Side-chain requirements of a minibinder against a cyclopropane-fatty-acyl-phospholipid synthase

The surface covered by the binder is made of helical segments and a loop near the N-terminus of cyclopropane-fatty-acyl-phospholipid synthase from Pseudoalteromonas sp. BSi20652. It mixes aliphatic and aromatic side chains with hydroxyl groups, exposed backbone and several charges. The binder is a 91-residue protein of three helices. All structures and effects on binding described here are computed, and none comes from experiment.

The target sequence, possibly one domain of the enzyme, is: MDKVSSLNCEQSTSWLTSTYKKLVIKAFSTIETGQIVLIEGNERIVFGDELSDLKATITVNDKAMYKAFALSGSVGAGEAYILGYWSCDNLTSFIEIFAINEKQLDEFEKNLHSLVISHTASII

The starting binder is: NDDDDAAESARLTAIYVILQAYKDIREYEKELLRLAEKNPKLRRRIRSAFRRLYKHIGILLDDPDKLDEVEPQADDVFEDIQKLAKEALAQ

The two are predicted to dock like this:
């Protein structure tokens, strides 16, 4: 196994793009109700309840979407959509899924920020 | 107010992303140096390129508001690192 490829660094010219993507995938992994399918090229990832009738398939057209989602949440997602960085087969379902899972997504964000505050205080 | 909260949230998330990328970058450097174990010239070039990337990471951790300004500069360095990675894989 090529360890360089397993770090995902070889496939990108942006040192932060891989990390933005990892963060978005971690956030989407908190989805419990509904189903999100994420498609980027030949890669397909399913989040949530695979048996759910409430489903949205999103397609990544530009990796800049990941920075927008990661740093700016719903506002960034909306701006990235307008710019064409991602598309969705059922935007109404996408919005509903994220609204239903709002508690899990908020908890993820709070935990992430708590780690930053604690880690920064320890290292500095 | 909500605008100040949104800006602070984005700042904290940026710090998280920078710190996670830094951890991945340290492991990446170790692996590239291992691949280039028998090539001292390539090892020196690898270490030099990563030192430049660490300088940019330091600037961002000191002032995360500079993310949009500094990220493209760090990307240029990272592109150089990816070329060195191809050389190291050929060892």
């Amino acid at each position: 196994m090529d360890k360089v490829s397993s770090l995902n660094c070889e496939q990108s010219t942006s040192w932060l793009t891989s990390t933005y993507k990892k963060l978005v995938i971690k956030a989407f992994s908190t989805i419990e109700t509904g189903q999100i399918v994420l498609i980027e090229g030949n890669e397909r990832i399913v989040f949530g309840d695979e048996l759910s009738d409430l489903k949205a398939t999103i397609t990544v057209n530009d990796k800049a979407m990941y920075k927008a989602f990661a740093l700016s949440g719903s506002v960034g997602a909306g701006e990235a959509y307008i710019l064409g960085y991602w598309s969705c087969d059922n935007l109404t379902s996408f919005i509903e899924i994220f609204a239903i899972n709002e508690k899990q997504l908020d908890e993820f964000e709070k935990n992430l920020h708590s780690l930053v505050i604690s880690h920064t205080a320890s290292i500095i | 107010n909500d605008d100040d909260d949104a800006a602070e949230s984005a700042r904290l998330t940026a710090i998280y992303v920078i710190l996670q990328a830094y951890k991945d970058i340290r492991e990446y450097e170790k692996e590239l140096l291992r691949l280039a174990e028998k090539n001292p010239k390539l090892r020196r070039r690898i270490r030099s390129a990563f030192r430049r990337l660490y300088k940019h990471i330091g600037i961002l951790l000191d002032d995360p508001d500079k993310l949009d300004e500094v990220e493209p500069q760090a990307d240029d360095v990272f592109e150089d690192i990816q070329k060195l990675a191809k050389e190291a894989l050929a060892q």

In the starting model, the binder's first helix runs from the target's Glu109, His113 and Val116 past its Thr19 and Tyr20 to its Val4. The third helix follows the target's loop around Ser14 and reaches its Lys67, and all three helices meet the target's Trp15. Each round makes one or more swaps in the incumbent, the best binder so far, and compares the result with it.

The first round tests Phe78→Glu in the third helix, where the phenyl ring lies against the target's Thr13, Ser14 and Trp15. The variant is predicted to bind more weakly and is dropped. Glu78 still meets Ser14 and Trp15 and hydrogen-bonds to the Trp15 backbone, but the binder's Asp75 loses its own bond to that backbone, and the binder's Glu71 loses its bond to the target's Tyr20. A carboxylate probably replaces the ring's broad surface poorly and may compete with Asp75.

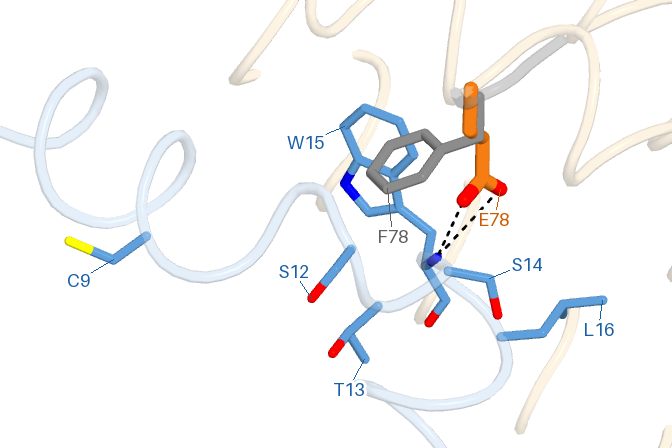
Phe78→Glu beside the target's Thr13, Ser14 and Trp15, with the old side chain gray, the new one orange and target residues blue. These views use one predicted model apiece and draw its polar contacts as dashes; the description keeps to bonds found in a majority of the models.

Round 2 tries Phe78→Tyr on the same ring and the same stretch of target loop. The modelled interaction gets stronger, and this design becomes the incumbent. Tyr78 rests on the target's Ser14 and Trp15. No new contact explains the gain, although an aromatic ring with a polar tip plausibly suits a loop rich in polar groups.

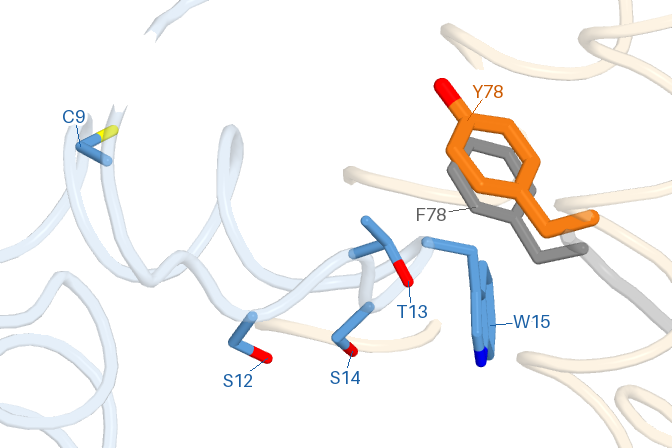
Phe78→Tyr with the target's Ser12, Thr13, Ser14 and Trp15.

Round 3 makes Glu71→Tyr in the third helix. The glutamate forms a salt bridge with the target's Lys67, hydrogen-bonds to its Ser14 and Tyr20, and lies against its Leu16. The swap is predicted to destabilize the complex greatly, so Glu71 stays. The variant cannot be placed reliably on the target. Losing the charge and forcing a ring into a polar network are both likely causes.

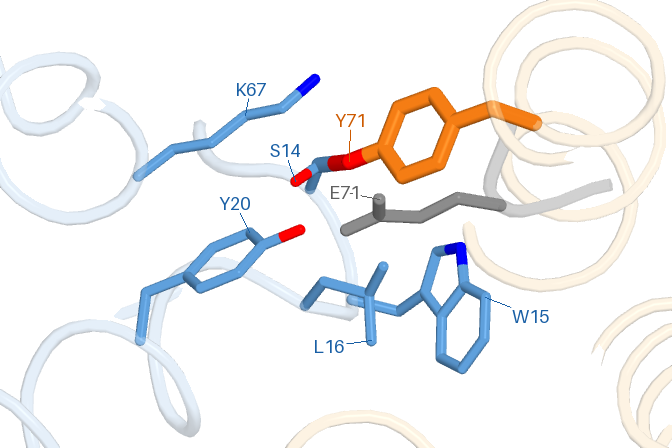
Glu71→Tyr among the target's Ser14, Leu16, Tyr20 and Lys67.

In round 4, Leu19→Arg changes a first-helix residue with no lasting target contact. The design is predicted to bind more tightly and takes over as incumbent. Arg19 reaches the target's His119, which suggests that the longer side chain extends the interface to a surface that leucine leaves unused.

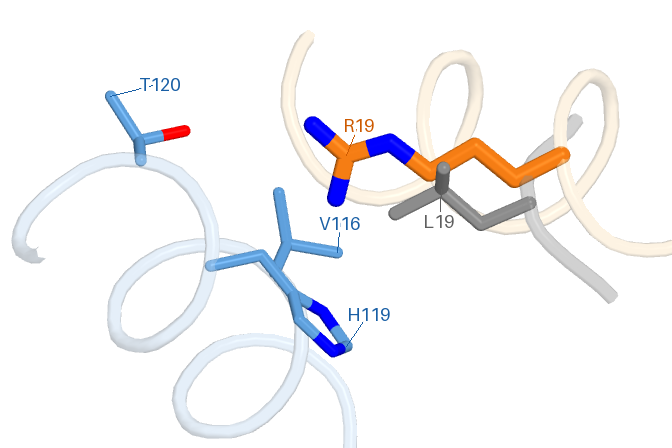
Leu19→Arg near the target's Val116, His119 and Thr120.

Round 5 introduces Ala21→Gly, removing a first-helix methyl group that sits against the target's Trp15. This is predicted to stabilize the complex, and Gly21 is carried forward. The glycine only grazes the target, and the binder's Leu60 loses touch with Trp15. However, the binder's Val17 now meets the target's Leu16, while the binder's Gln20 and Asp24 engage the target's Thr19. Glycine usually costs a helix some stability, but here it may let the two chains settle closer together.

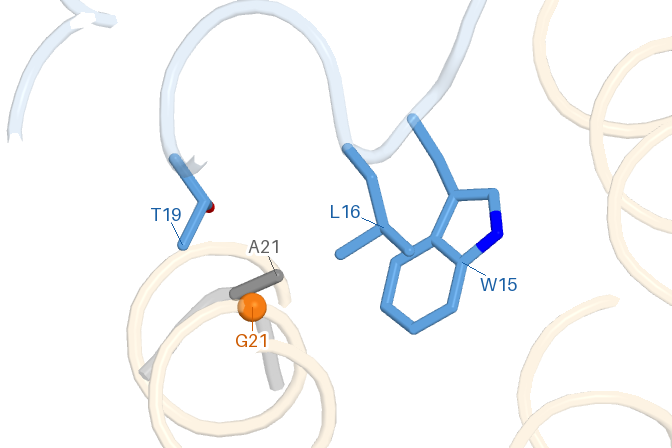
Ala21→Gly facing the target's Trp15, Leu16 and Thr19.

Round 6 examines Arg34→Ser, further along the first helix, where the arginine has no regular partner on the target. Predicted binding is essentially unchanged, and the incumbent remains. Serine finds no partner either, as would be expected outside the interface.

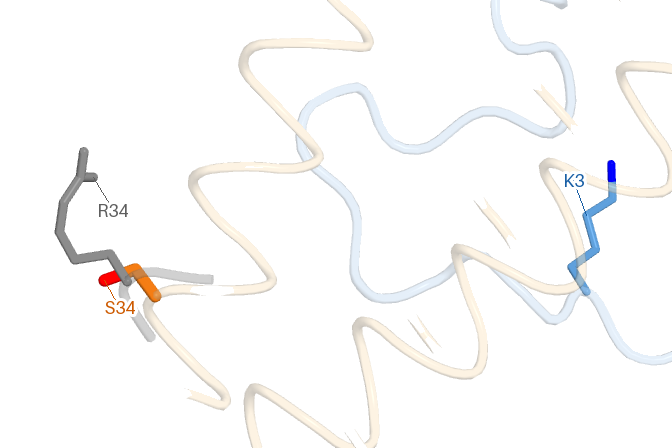
Arg34→Ser and the target's Lys3.

Val17→Gln, in round 7, replaces a first-helix residue nestled against the target's Leu16, Thr19 and Tyr20. The modelled interaction gets much weaker, and the valine is kept. No dependable binding arrangement emerges. The site probably needs a compact nonpolar group, whereas glutamine is longer and brings an amide that is costly to bury.

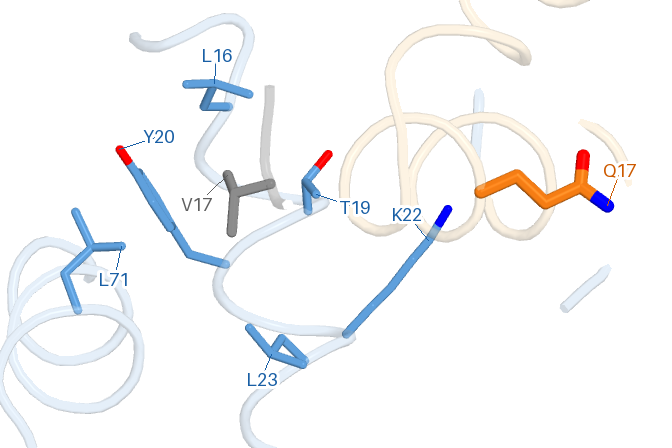
Val17→Gln, overlaid on the earlier design's pose, with the target's Leu16, Thr19, Tyr20 and Leu23.

Round 8 reverses a charge with Arg34→Asp, at the arginine that makes no sustained target contact. The variant is predicted to bind about as well as the incumbent and is not adopted. Asp34 also stays clear of the target. Elsewhere the binder's Glu79 gains contact with the target's Thr13, and the binder's Glu71 loses its bond to the target's Ser14. With positive, neutral and negative residues faring alike, charge at position 34 seems unimportant.

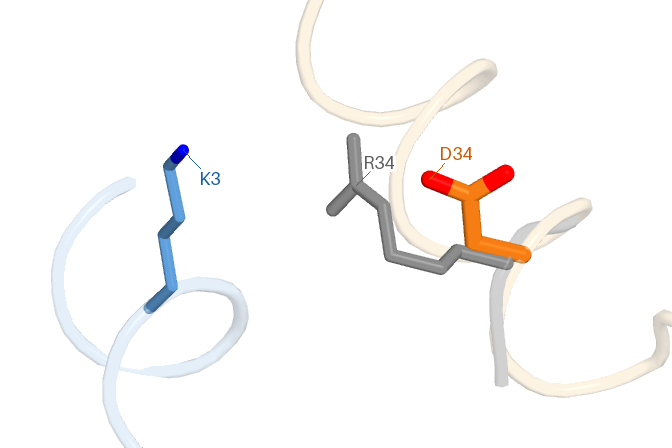
Arg34→Asp and the target's Lys3.

Round 9 applies Tyr78→Leu to the ring that covers the target's Ser14 and Trp15. Much weaker binding is predicted, and the swap is discarded. The model gives no trustworthy placement of the binder. Hydrophobicity alone appears insufficient here, perhaps because branched leucine cannot reproduce a flat ring.

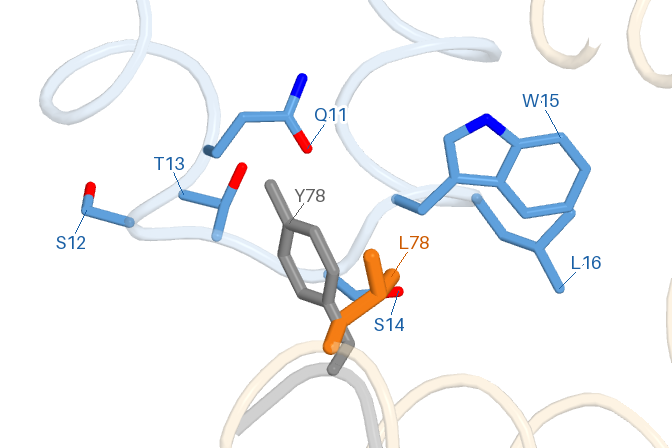
Tyr78→Leu along the target's residues Gln11 to Leu16.

In round 10, Tyr78→Ser exchanges the same ring over the target's Ser14 and Trp15 for a small hydroxyl side chain. This is predicted to destabilize the complex severely, and the incumbent stands. The binder's position is again uncertain. A hydroxyl evidently does little without the bulk and reach of the ring beneath it.

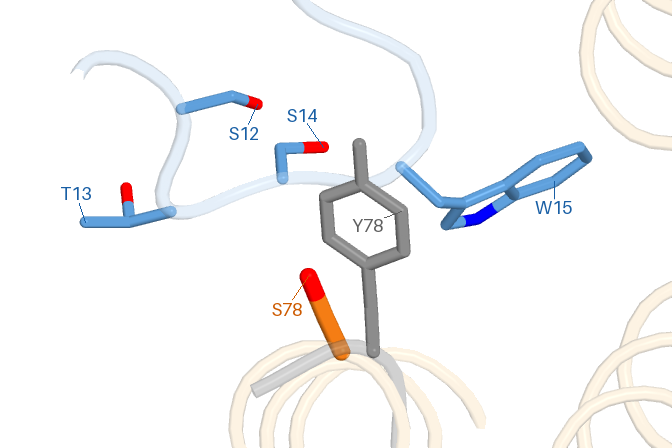
Tyr78→Ser, superposed on the earlier design's pose, with the target's Ser12, Thr13, Ser14 and Trp15.

Round 11 turns to Gln73→Arg, at a third-helix residue that does not regularly touch the target. The modelled interaction is about as strong as before, so Gln73 stays. Arginine makes no lasting contact either, probably because the position faces away from the target.

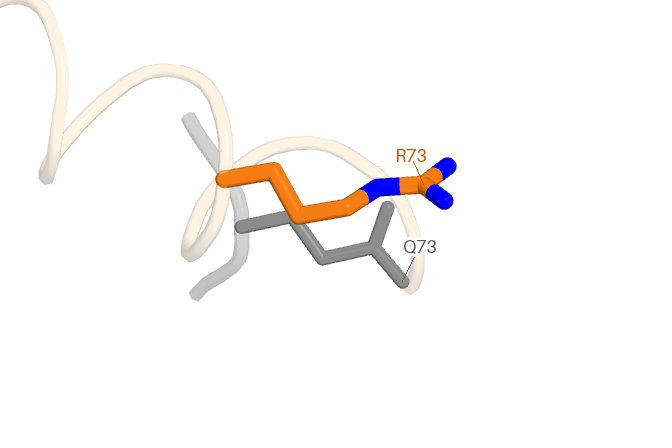
Gln73→Arg, with no target residue near enough to be drawn.

Round 12 tests Tyr78→Gln, again at the ring lying on the target's Ser14 and Trp15. The design is predicted to bind more weakly and is set aside. Gln78 retains contact with Trp15 only, and the binder's Asp75 lets go of Ser14. Glutamine and glutamate both preserve a defined complex where leucine and serine do not, possibly through their polar reach, but neither matches an aromatic ring.

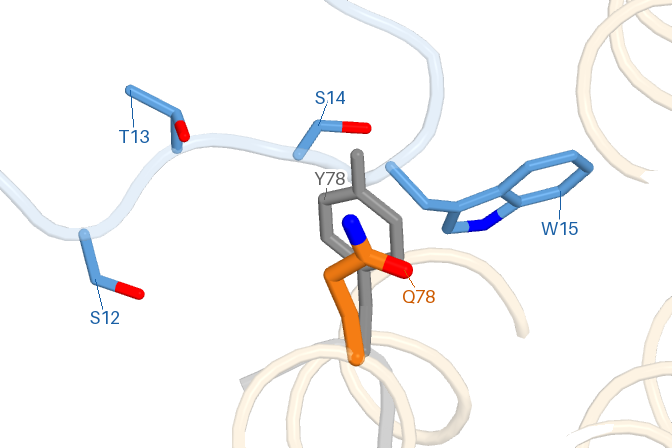
Tyr78→Gln with the target's Ser12, Thr13, Ser14 and Trp15.

Round 13 combines Ile25→Ala, His56→Tyr and Leu89→Ala, one swap in each helix. Ile25 leans on the target's Trp15, while His56 and Leu89 have no persistent target contact. Together the swaps are predicted to stabilize the complex, and all three enter the incumbent. Ala25 only brushes Trp15, Tyr56 stays off the target, and Ala89 meets the target's Val4. The binder's Gly21 gains a backbone hydrogen bond to Trp15, its Leu60 returns to that ring, and its Glu79 meets the target's Thr13. In exchange, the binder's Asp24 releases the target's Thr19 and Lys22, and its Glu71 releases the target's Ser14. The tryptophan may be better seated, but no single swap can be credited.

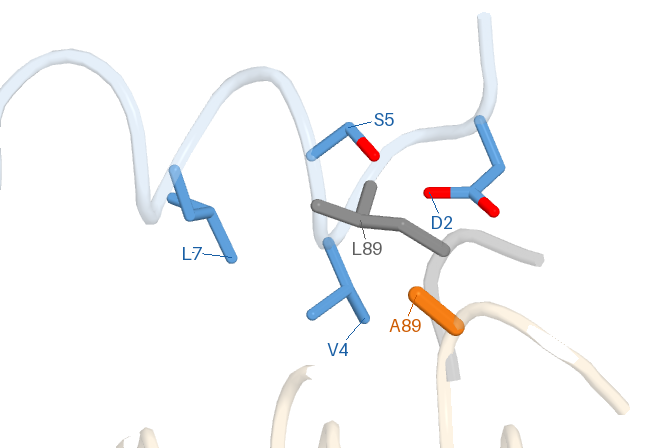
Leu89→Ala near the target's Asp2, Val4, Ser5 and Leu7.

In round 14, Ala10→Glu lengthens a first-helix residue that just skims the target's Leu71. The computed binding hardly moves, and Ala10 is retained. Glutamate makes fuller contact with that leucine, but a charged side chain probably gains little from a nonpolar neighbour.

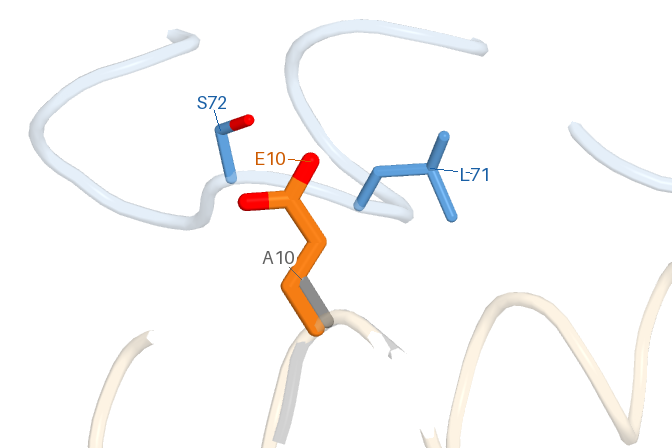
Ala10→Glu beside the target's Leu71 and Ser72.

Round 15 makes Gly21→Thr, where the glycine's backbone hydrogen-bonds to the target's Trp15. The variant is predicted to bind far more weakly and is not kept. Thr21 touches the target's Trp15 and Leu16 and bonds to its Thr19, and the binder's Leu12 and Asp24 gain contacts. Yet the bond to Trp15 disappears, and the binder's Glu71, Glu79 and Gln82 lose their links to the target's Tyr20, Thr13 and Ser12, respectively. Since glycine also outperforms alanine, a side chain here probably acts as a wedge, whatever local contacts it adds.

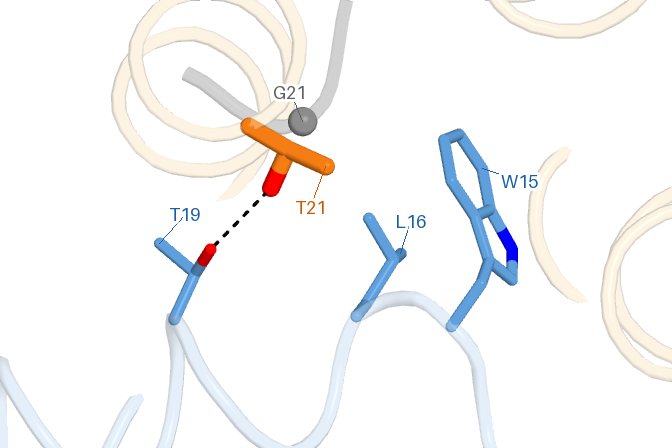
Gly21→Thr facing the target's Trp15, Leu16 and Thr19.

Round 16 brings Tyr16→Gln to the first helix, where the ring lies on the target's Leu23, Leu112 and Val116. The modelled interaction weakens sharply, so the tyrosine remains. No reliable complex is obtained. These aliphatic residues form a hydrophobic patch that a smaller, polar side chain is unlikely to cover well.

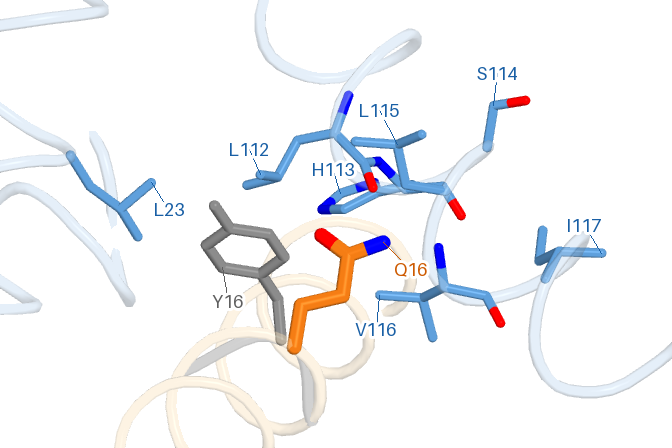
Tyr16→Gln, placed on the earlier design's pose, with the target's Leu23, Leu112, His113 and Val116.

Tyr28→Ser, in round 17, shortens a first-helix residue that hydrogen-bonds to the target's Asn8. The swap is predicted to destabilize the complex and is rejected. Ser28 has no stable contact with the target. The binder's Glu71 regains the target's Ser14, but its Gly21 and Ala74 lose the target's Trp15, and its Glu79 loses the target's Thr13. Tyrosine's reach may therefore help hold the target's N-terminal segment in position.

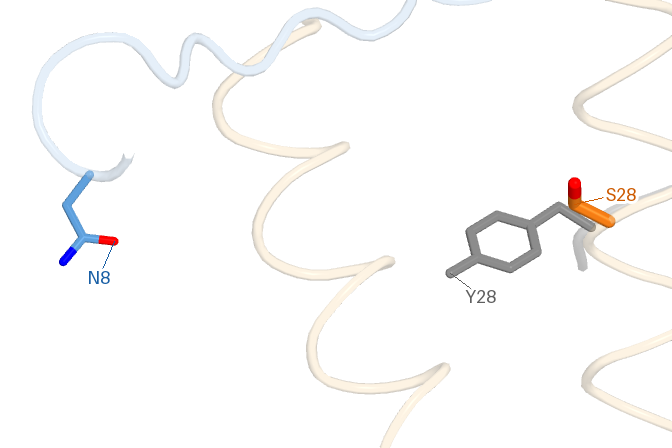
Tyr28→Ser and the target's Asn8.

Round 18 tries Ile18→Trp, at a first-helix residue in marginal contact with the target's Trp15. Binding is predicted to be much weaker, and Ile18 is kept. The new indole meets the target's Leu16, and the binder shifts. Its Leu12 and Asp24 gain contacts, but its Thr13, Val17 and Gly21 lose theirs with the target's Leu71, Leu16 and Trp15, respectively. The light original contact apparently does not signal room for a large ring.

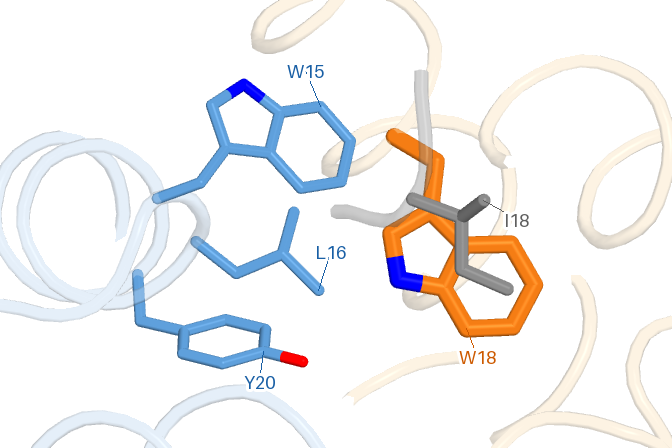
Ile18→Trp with the target's Trp15, Leu16 and Tyr20.

In round 19, Gln82→Val removes a third-helix amide that hydrogen-bonds to the backbone of the target's Ser12. The predicted strength of binding is much the same, and the incumbent is unchanged. Valine merely grazes the target's Asn8. The lost bond seems to contribute little, perhaps because water can replace it at the edge of the interface.

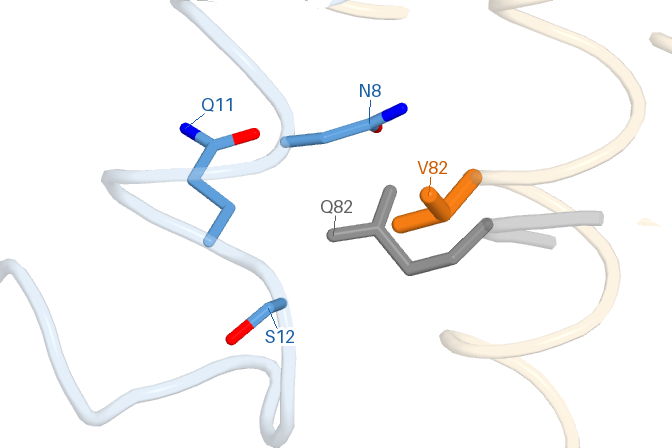
Gln82→Val near the target's Asn8, Gln11 and Ser12.

The best design overall is the one from round 13, carrying Leu19→Arg, Ala21→Gly, Ile25→Ala, His56→Tyr, Phe78→Tyr and Leu89→Ala. It is predicted to bind far more tightly than the starting binder, and its interface is modelled with confidence. In that model the binder's Tyr78 hydrogen-bonds to the target's Gln11, and its Arg19 bonds to the target's His119, Thr120 and Val116 backbone.

Its sequence is: NDDDDAAESARLTAIYVIRQGYKDAREYEKELLRLAEKNPKLRRRIRSAFRRLYKYIGILLDDPDKLDEVEPQADDVYEDIQKLAKEAAAQ

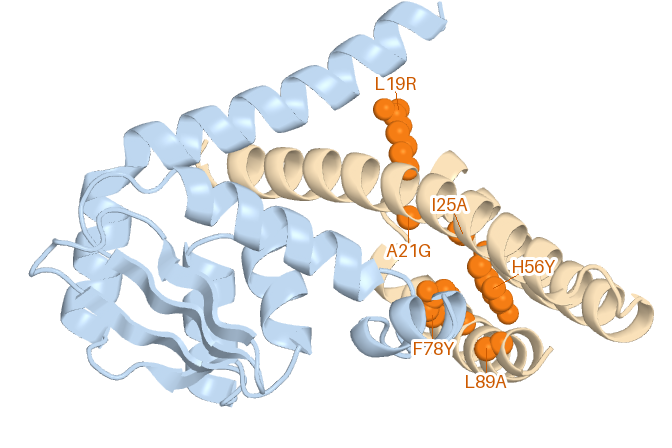
The whole final complex, with the target pale blue, the binder pale orange and the side chains that differ from the start as orange spheres.

Against this target, the predictions favor a close fit around its Trp15. That means glycine at binder position 21, an aromatic ring at 78, preferably tyrosine, and a residue as modest as isoleucine at 18. The binder's Ile57, Leu60, Ala74 and Asp75 complete this site, although they are not tested individually. The target's nonpolar helical surfaces favor a large ring at binder position 16 and a compact hydrophobic residue at 17. Polar anchors surround this core: glutamate at binder position 71 for the target's Lys67 and Tyr20, arginine at 19 for its His119 and Thr120, and tyrosine at 28 for its Asn8. Binder positions 10, 34, 73 and 82 tolerate the swaps tried without predicted benefit. The predictions argue against adding bulk at 18 or 21, placing a polar amide at 16 or 17, trading the charge at 71 for a ring, and giving up the rings at 28 and 78.